Target, a Bacteroidota outer membrane protein with a beta-barrel domain: MKLIYLLVAALFLQSSSLFSQDYVFGVKAGLNNNTIGDINSRGGSIAVGKPNEVFGPNKEISYQIGAYFMAEFGSFFIRPELNYVSLKNNYDFPLRKANWETSKIEFPILLGVEVFEPISIYAGPSFNFFDEVILDGVQVTSFSDGGPDLEDKSISLNFGVMFRYNRFGIDLRYEISTNETEEELLDINNSAYGVNLADLRVYKPKMLRLSLFIDLFRTDGTSLADLFKNDNNCGCPY

Starting design, a 72-residue minibinder: DEARIAILEYILAILQIIIEDLEEDLKEDDDDDDDDDDDDEEEKAIIAILKIIRAILKIRLAKLKQQLAQQQ

This is the structural model for those sequences.
């Protein structure tokens, strides 16, 4: 029966820590940019004479929106979030600019601490669920089944700095994937873009993010039971 | 106080991993083919900023550990 005592003690300790915490629910929105790989032409394109021409991406500013829940324990906190993130880049191909776009749903789980009022820092993993990637000009042919492909599920690491004032805040976050992408053969519309067969090089997704957030609901150290006190008027003593 | 030390150590470990991954990525770009200097300079700036933040946090961590030791 000693194991049962340990389990009960662990549950009791968890309950005790919960009594000293504040809960926050809020929403956020912001801007990002992200990193993607180079595209190496294999030649045989309108760019004849440069069999290994490399096209680096141009970063584009995109956006994210989301909601967060935050359990505060004095000067430290745990903060799960649920965000929709739009991601954009482009390539300057010889005849036409090609847009690269995708989106993801992410579930960051962040642990943080206040280091200097009003500044907090945090870090933690994010679970990412990607939508289909679209790159302009990519074709399905006997050489390529389309693309670019991303794993539809991935894990990334986050580090960020947070500035809070009343219900408002500013959040600066850097995110890096734990996995590299795979090199991929693309068949691009040569007559439209000036690139034919090309390799999307291996890269590790990275993202710099700037967000604003607002706390919609905060507890004052009280529980949801305060909502029921008026209905449960027990005539408790003074 | 002990929880703040543990969380700060956790955050520093993740920050270290991020810095090391960025430094490794920068080395691979130099060895490969492309010399897009604008991308390299941005990544170098990010690494520098993250290292400054790491140094500040290490100082804060040392202060918290010193305060805990004084309580004993």
């Amino acid at each position: 029966m000693k194991l049962i005592y340990l389990l009960v003690a662990a549950l009791f300790l968890q309950s005790s820590s919960l009594f000293s915490q504040d809960y926050v629910f809020g929403v956020k929105a912001g801007l990002n940019n992200n990193t993607i790989g180079d595209i190496n032409s294999r030649g045989g394109s309108i760019a004849v004479g440069k069999p290994n021409e490399v096209f680096g991406p141009n970063k584009e500013i995109s956006y994210q929106i989301g909601a967060y829940f935050m359990a505060e324990f004095g000067s430290f906190f745990i903060r799960p979030e649920l965000n929709y993130v739009s991601l954009k880049n482009n390539y300057d191909f010889p005849l036409r600019k090609a847009n690269w776009e995708t989106s993801k749903i992410e579930f960051p789980i962040l642990l943080g601490v206040e280091v200097f009022e009003p500044i907090s820092i945090y870090a933690g993993p994010s679970f990412n669920f990607f939508d289909e990637v679209i790159l302009d000009g990519v074709q399905v042919t006997s050489f390529s089944d389309g693309g670019p492909d991303l794993e539809d599920k991935s894990i990334s690491l986050n580090f960020g700095v947070m500035f809070r004032y009343n219900r408002f805040g500013i959040d600066l976050r850097y995110e890096i994937s734990t996995n590299e992408t795979e090199e991929e053969l693309l068949d691009i519309n040569n007559s439209a873009y000036g690139v034919n067969l090309a390799d999307l090089r291996v890269y590790k997704p990275k993202m710099l993010r700037l967000s604003l957030f607002i706390d919609l609901f905060r507890t004052d150290g009280t529980s949801l039971a305060d909502l029921f006190k008026n209905d449960n008027n027990c005539g408790c003593p003074y | 106080d002990e929880a703040r030390i543990a969380i700060l150590e956790y955050i520093l470990a993740i920050l270290q991993i991020i810095i090391e991954d960025l430094e490794e990525d920068l080395k691979e770009d130099d060895d490969d083919d492309d010399d897009d200097d604008d991308d390299d300079e941005e990544e170098k700036a990010i690494i520098a900023i993250l290292k400054i933040i790491r140094a500040i946090l290490k100082i804060r961590l040392a202060k918290l550990k010193q305060q805990l030791a004084q309580q004993q």

The site was a largely hydrophobic stretch of the target's strands, including Leu111, Ile121, Ala123, Phe159, Tyr174 and Ile176, bordered by Lys204, Lys206 and other charged residues. The binder laid two helices, joined by an acidic loop, across it. All structures and binding effects here were computed and would need testing by experiment.

The first variant combined Ala3Gln, Leu15Phe, Asp32Glu and Ile46Thr. Ala3 had grazed the target's Phe76, Leu15 and Ile46 had rested against its Phe159 and Tyr174, and Asp32 had formed a salt bridge with its Arg201. The result was a far poorer predicted binder, with no reliable placement on the target. Crowding at binder position 15 or lost hydrophobic surface at 46 may have contributed, but no mutation was isolated.

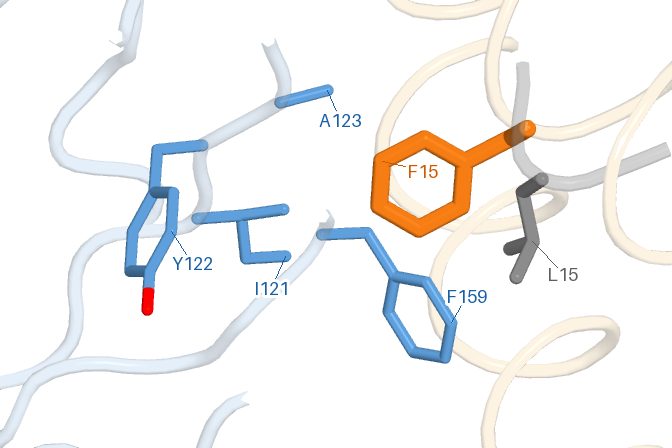
Leu15Phe near target Ile121, Tyr122, Ala123 and Phe159, with the old side chain gray, the new one orange and target residues blue. These views use one predicted model apiece and draw its polar contacts as dashes; the description keeps to bonds found in a majority of the models.

Leu50Met changed a helix 2 residue that lay against the target's Phe159. Predicted binding was essentially unchanged, and the starting design remained the current lead. Methionine met the target's Tyr174 instead, apparently trading one aromatic partner for another.

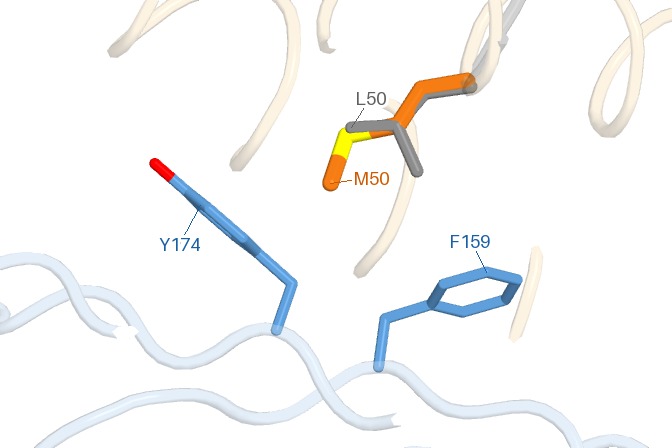
Leu50Met with target Phe159 and Tyr174.

Ile14Tyr replaced a helix 1 side chain that sat on the target's Ala123. It was computed to be highly unfavorable, leaving no dependable model of the complex. The large ring probably could not fit where the helix ran close to the strands.

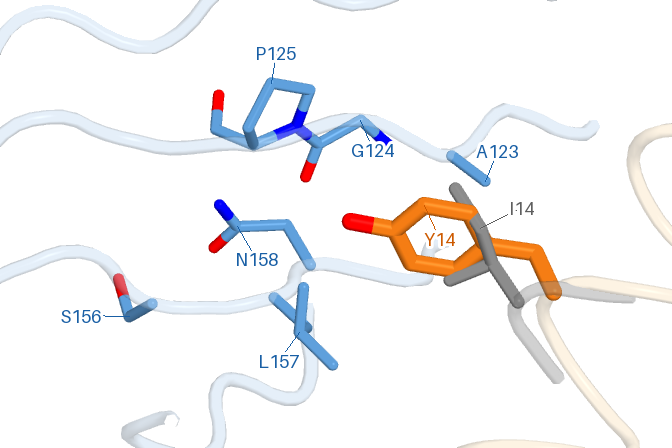
Ile14Tyr near target Ala123, Gly124, Pro125 and Leu157.

Ile7Leu, Leu15Met, Glu42Ala and Leu57Gly came together. On the target, Ile7 had touched Phe76 and Leu111, Leu15 had touched Phe159, Glu42 had paired with Lys59, and Leu57 had covered Ile121 and Phe159. This set was predicted to diminish binding sharply, and its position was uncertain. Glycine removes a hydrophobic side chain and tends to destabilize helices, making Leu57Gly a plausible but unproven cause.

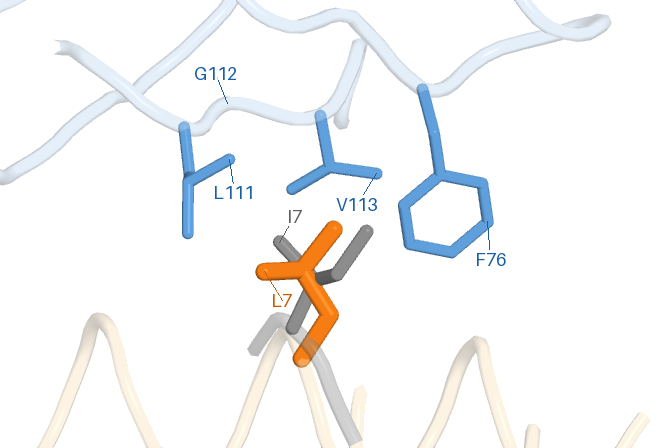
Ile7Leu with target Phe76, Leu111, Gly112 and Val113.

Asp21Ser altered a helix 1 residue that held a salt bridge to the target's Lys204. The variant was expected to be a stronger binder and became the current lead. Serine hydrogen-bonded to the same lysine, and the binder's Ile18 gained contact with target Asn158. A small, neutral side chain may have let the helix settle closer while keeping a polar partner for the lysine.

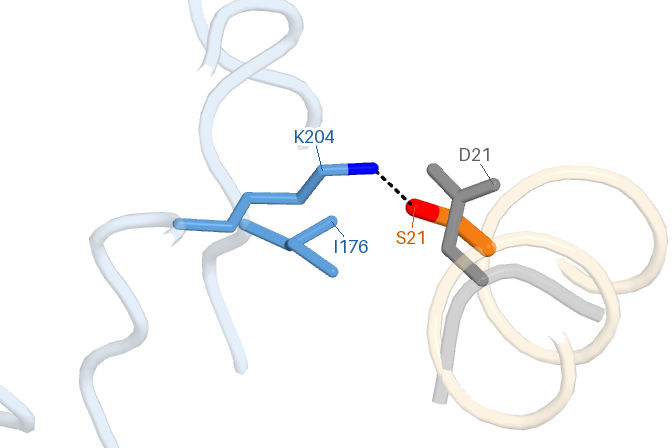
Asp21Ser with target Ile176 and Lys204.

Ile7Leu, Ile18Leu, Asp32Ser and Leu57Phe were tried on that design. Ile7 had lain across target Phe76 and Leu111 through Val113, while Ile18 had nestled among Leu157, Asn158, Phe159, Tyr174 and Ile176. Asp32 had paired with Arg201, and Leu57 had touched Ile121 and Phe159. The combination was a much poorer predicted binder and could not be placed with confidence. All the hydrophobic positions stayed hydrophobic, so altered shape or the lost charge may have mattered.

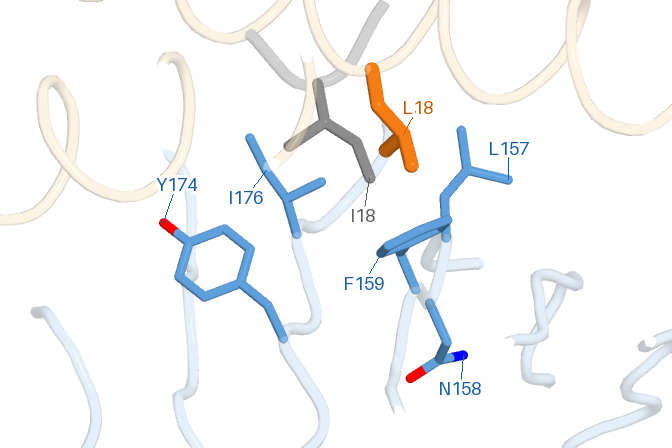
Ile18Leu with target Leu157, Asn158, Phe159, Tyr174 and Ile176.

Ile14Val shortened the side chain over the target's Ala123. Its computed effect was neutral, and the current lead stood. Valine kept the contact, and the binder's Tyr10 now touched Ala123 and hydrogen-bonded to its backbone. Taken with the tyrosine result, this suggested that position 14 tolerated trimming but had little room for bulk.

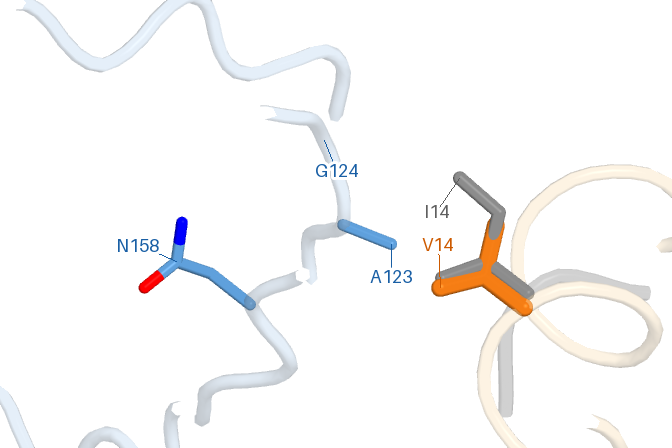
Ile14Val with target Ala123, Gly124 and Asn158.

Asp25Phe replaced a helix 1 aspartate that formed a salt bridge with the target's Lys206, close to the like-charged Glu180. The variant was expected to be a far weaker binder, and no trustworthy bound arrangement emerged. Losing the ion pair and putting an aromatic ring among charges probably outweighed any relief of repulsion.

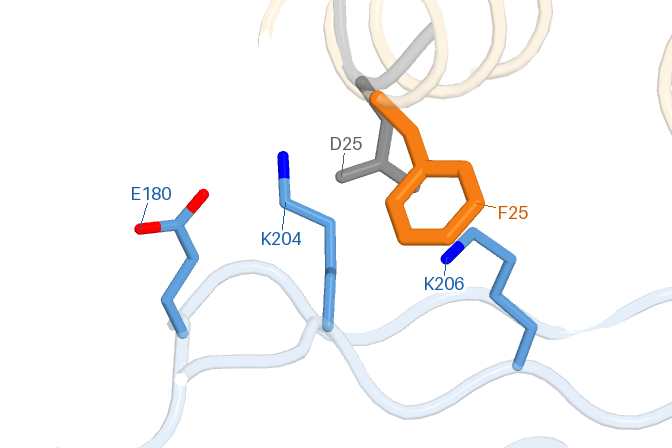
Asp25Phe laid onto the earlier design's pose, with target Glu180, Lys204 and Lys206.

Another variant carried Tyr10Lys, Ile18Leu, Glu28Ala and Arg60Phe. Tyr10 had leaned on target Leu111, Ile18 had occupied the patch around Phe159, Glu28 had sat near Glu180, and Arg60 had hydrogen-bonded to the Val115 backbone. Together they were computed to be strongly unfavorable, with the binder's location unresolved. Ile18Leu had now appeared in two such variants, hinting that isoleucine's shape mattered, though a charge beside Leu111 or the lost hydrogen bond could also explain this one.

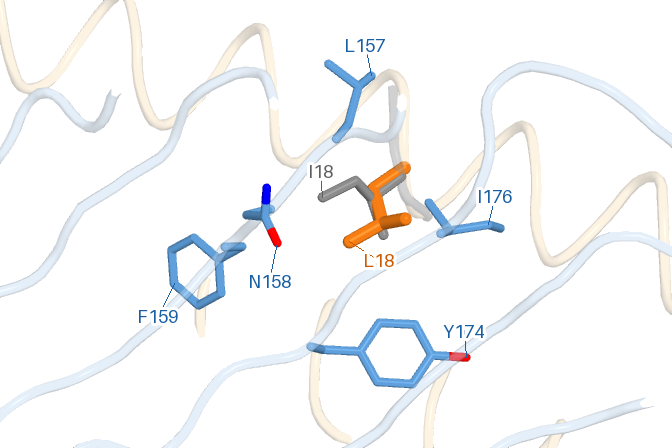
Ile18Leu laid onto the earlier design's pose, with target Leu157, Asn158, Phe159, Tyr174 and Ile176.

Asp34Ala removed a charge from the binder's loop, at a residue with no persistent target contact in the current lead. Predicted binding held level, and the mutation was not kept. Alanine found no lasting partner either, consistent with a position outside the interface.

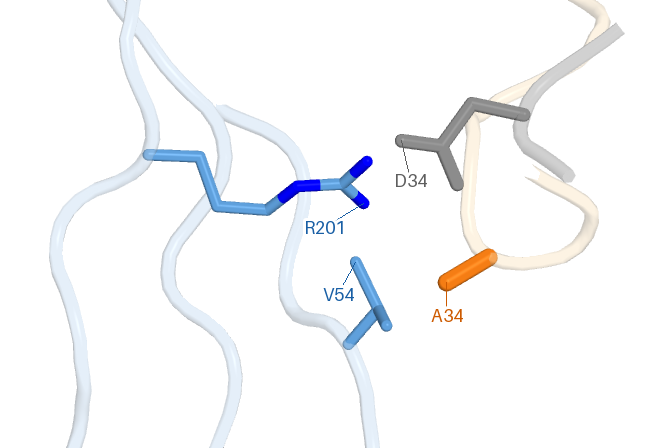
Asp34Ala, with the old binder laid onto the new pose, near target Val54 and Arg201.

Arg4Gly deleted a side chain near the start of helix 1, where arginine had hydrogen-bonded to the target's Ser75 and touched Val113. It was predicted to boost binding and joined Ser21 in the current lead. Glycine made no consistent contact, while the binder's Tyr10 gained one with target Ala123. The contacts did not clearly explain the gain, though shedding a long side chain may have eased the helix's approach.

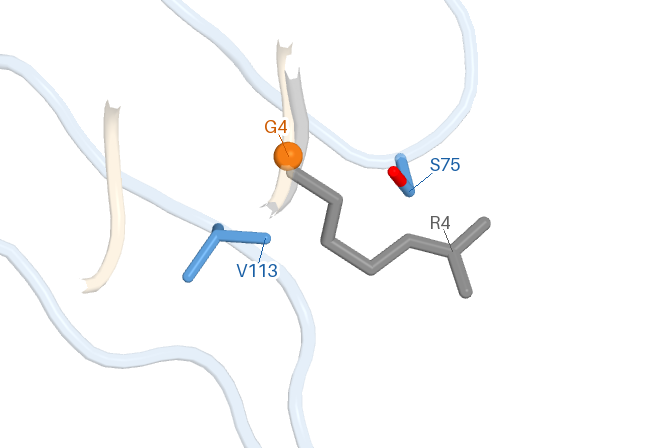
Arg4Gly with target Ser75 and Val113.

Glu43Asn neutralized a helix 2 residue that had a salt bridge to the target's Lys206. The variant was a comparable predicted binder and was set aside. Asparagine only brushed the lysine, so this ion pair seemed dispensable, unlike the one made by the binder's Asp25.

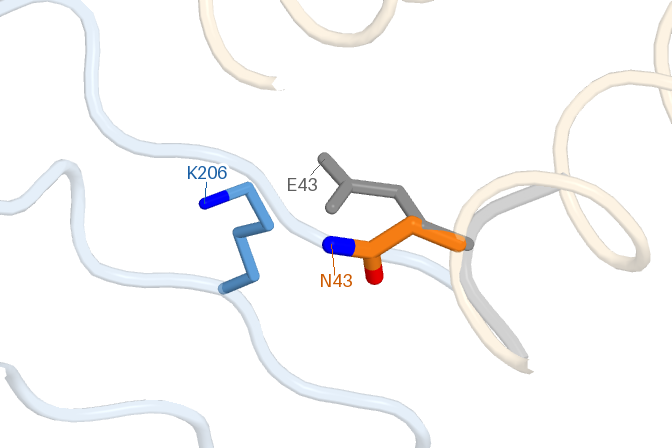
Glu43Asn with target Lys206.

Ile46Met changed a helix 2 residue resting on the target's Tyr174. It made no appreciable difference to computed binding, and the current lead stayed. Methionine kept Tyr174 and reached target Leu208, but the binder's Tyr10 lost Ala123, perhaps offsetting the gain.

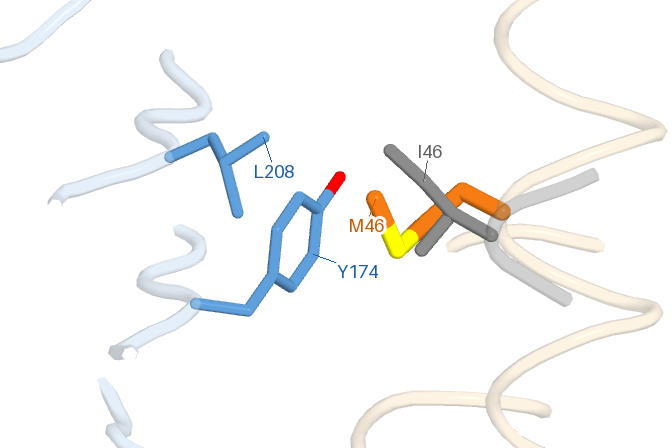
Ile46Met with target Tyr174 and Leu208.

Ile7Ala, Ile14Val, Ile46Met and Leu64Arg were combined. Ile7 had contacted target Phe76, Leu111 and Gly112, Ile14 had touched Ala123, Ile46 had touched Tyr174, and Leu64 had lacked a stable partner. This variant was a better predicted binder, and the whole set was carried forward. Ala7 retained Phe76 and Leu111, Val14 and Met46 kept their partners, and Arg64 hydrogen-bonded to the target's Glu114 backbone. The binder's Ile11 gained Val113, although Tyr10 lost Ala123 and Asp35 neared the like-charged target Asp38. Since Val14 and Met46 had each been neutral alone, a closer fit at position 7 or the new hydrogen bond may have helped, but neither was tested separately.

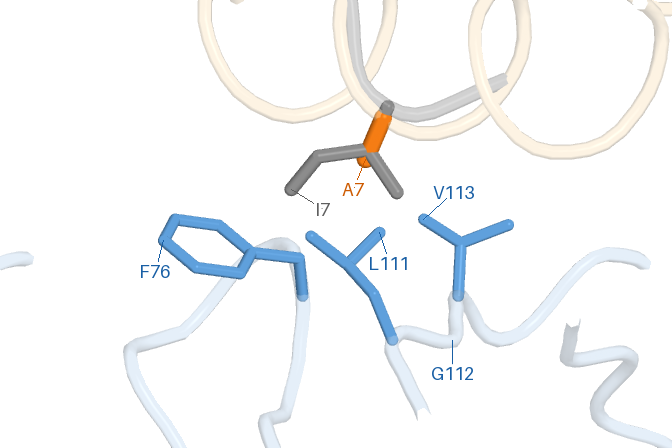
Ile7Ala with target Phe76, Leu111, Gly112 and Val113.

Leu8Trp, Tyr10Thr, Leu15Ile and Leu22Asp all fell in helix 1. Leu8, Tyr10 and Leu15 had touched target Val113, Leu111 and Phe159, respectively, and Leu22 had lain against Tyr174, Ile176 and Lys206. The variant was expected to be a weaker binder and was dropped. Trp8 added Val115, while Thr10 and Ile15 kept their partners. Asp22 hydrogen-bonded to Tyr174 and paired with Lys206 but lost Ile176, and the binder's Asp25 and Leu50 gained Lys204 and Tyr174. However, Ile11 lost Val113, and Ile18 lost Asn158 and Phe159. The new contacts apparently did not repay this loosened central packing, which could not be traced to one mutation.

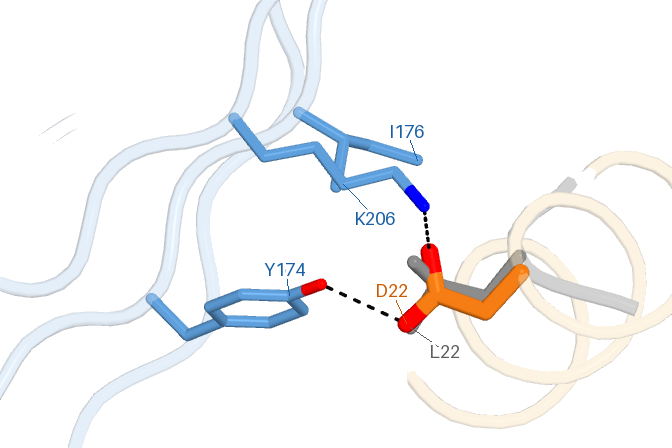
Leu22Asp with target Tyr174, Ile176 and Lys206.

The best design overall carried Arg4Gly, Ile7Ala, Ile14Val, Asp21Ser, Ile46Met and Leu64Arg. It was a far better predicted binder than the start, with a confidently modelled interface.

Final design: DEAGIAALEYILAVLQIIIESLEEDLKEDDDDDDDDDDDDEEEKAMIAILKIIRAILKIRLAKRKQQLAQQQ

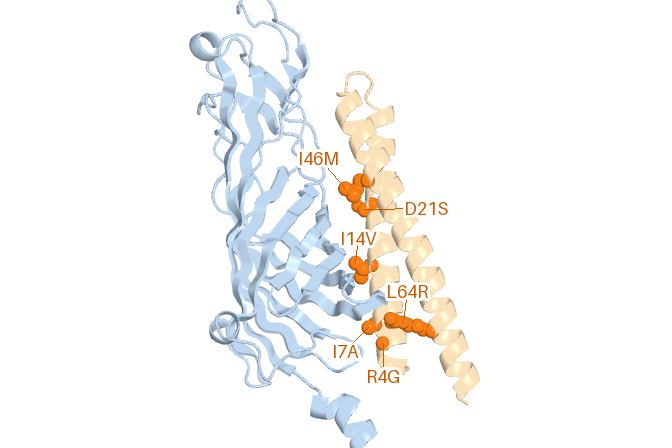
The final complex, with the target pale blue, the binder pale orange and side chains that differ from the start as orange spheres.

Against this target, the predictions favored a close-fitting aliphatic face. Binder Ile11 and Ile18 made the broadest contacts, spanning target Leu111 to Ile176, with Leu15, Ile53 and Leu57 around Phe159, and Leu22 and Met46 on Tyr174. Compact side chains suited helix 1: glycine at 4, alanine at 7 in combination, valine or isoleucine at 14, and serine at 21 facing Lys204. At the edges, the favored design kept Asp25 for Lys206 and offered Arg60 and Arg64 to the backbone of Val115 and Glu114, while positions 34, 43 and 50 tolerated the substitutions tried. The predictions argued against aromatic rings at 14 or 25 and, less certainly because these came only in combinations, against reshaping Leu15, Ile18 or Leu57 or placing a charge at 10 or 22.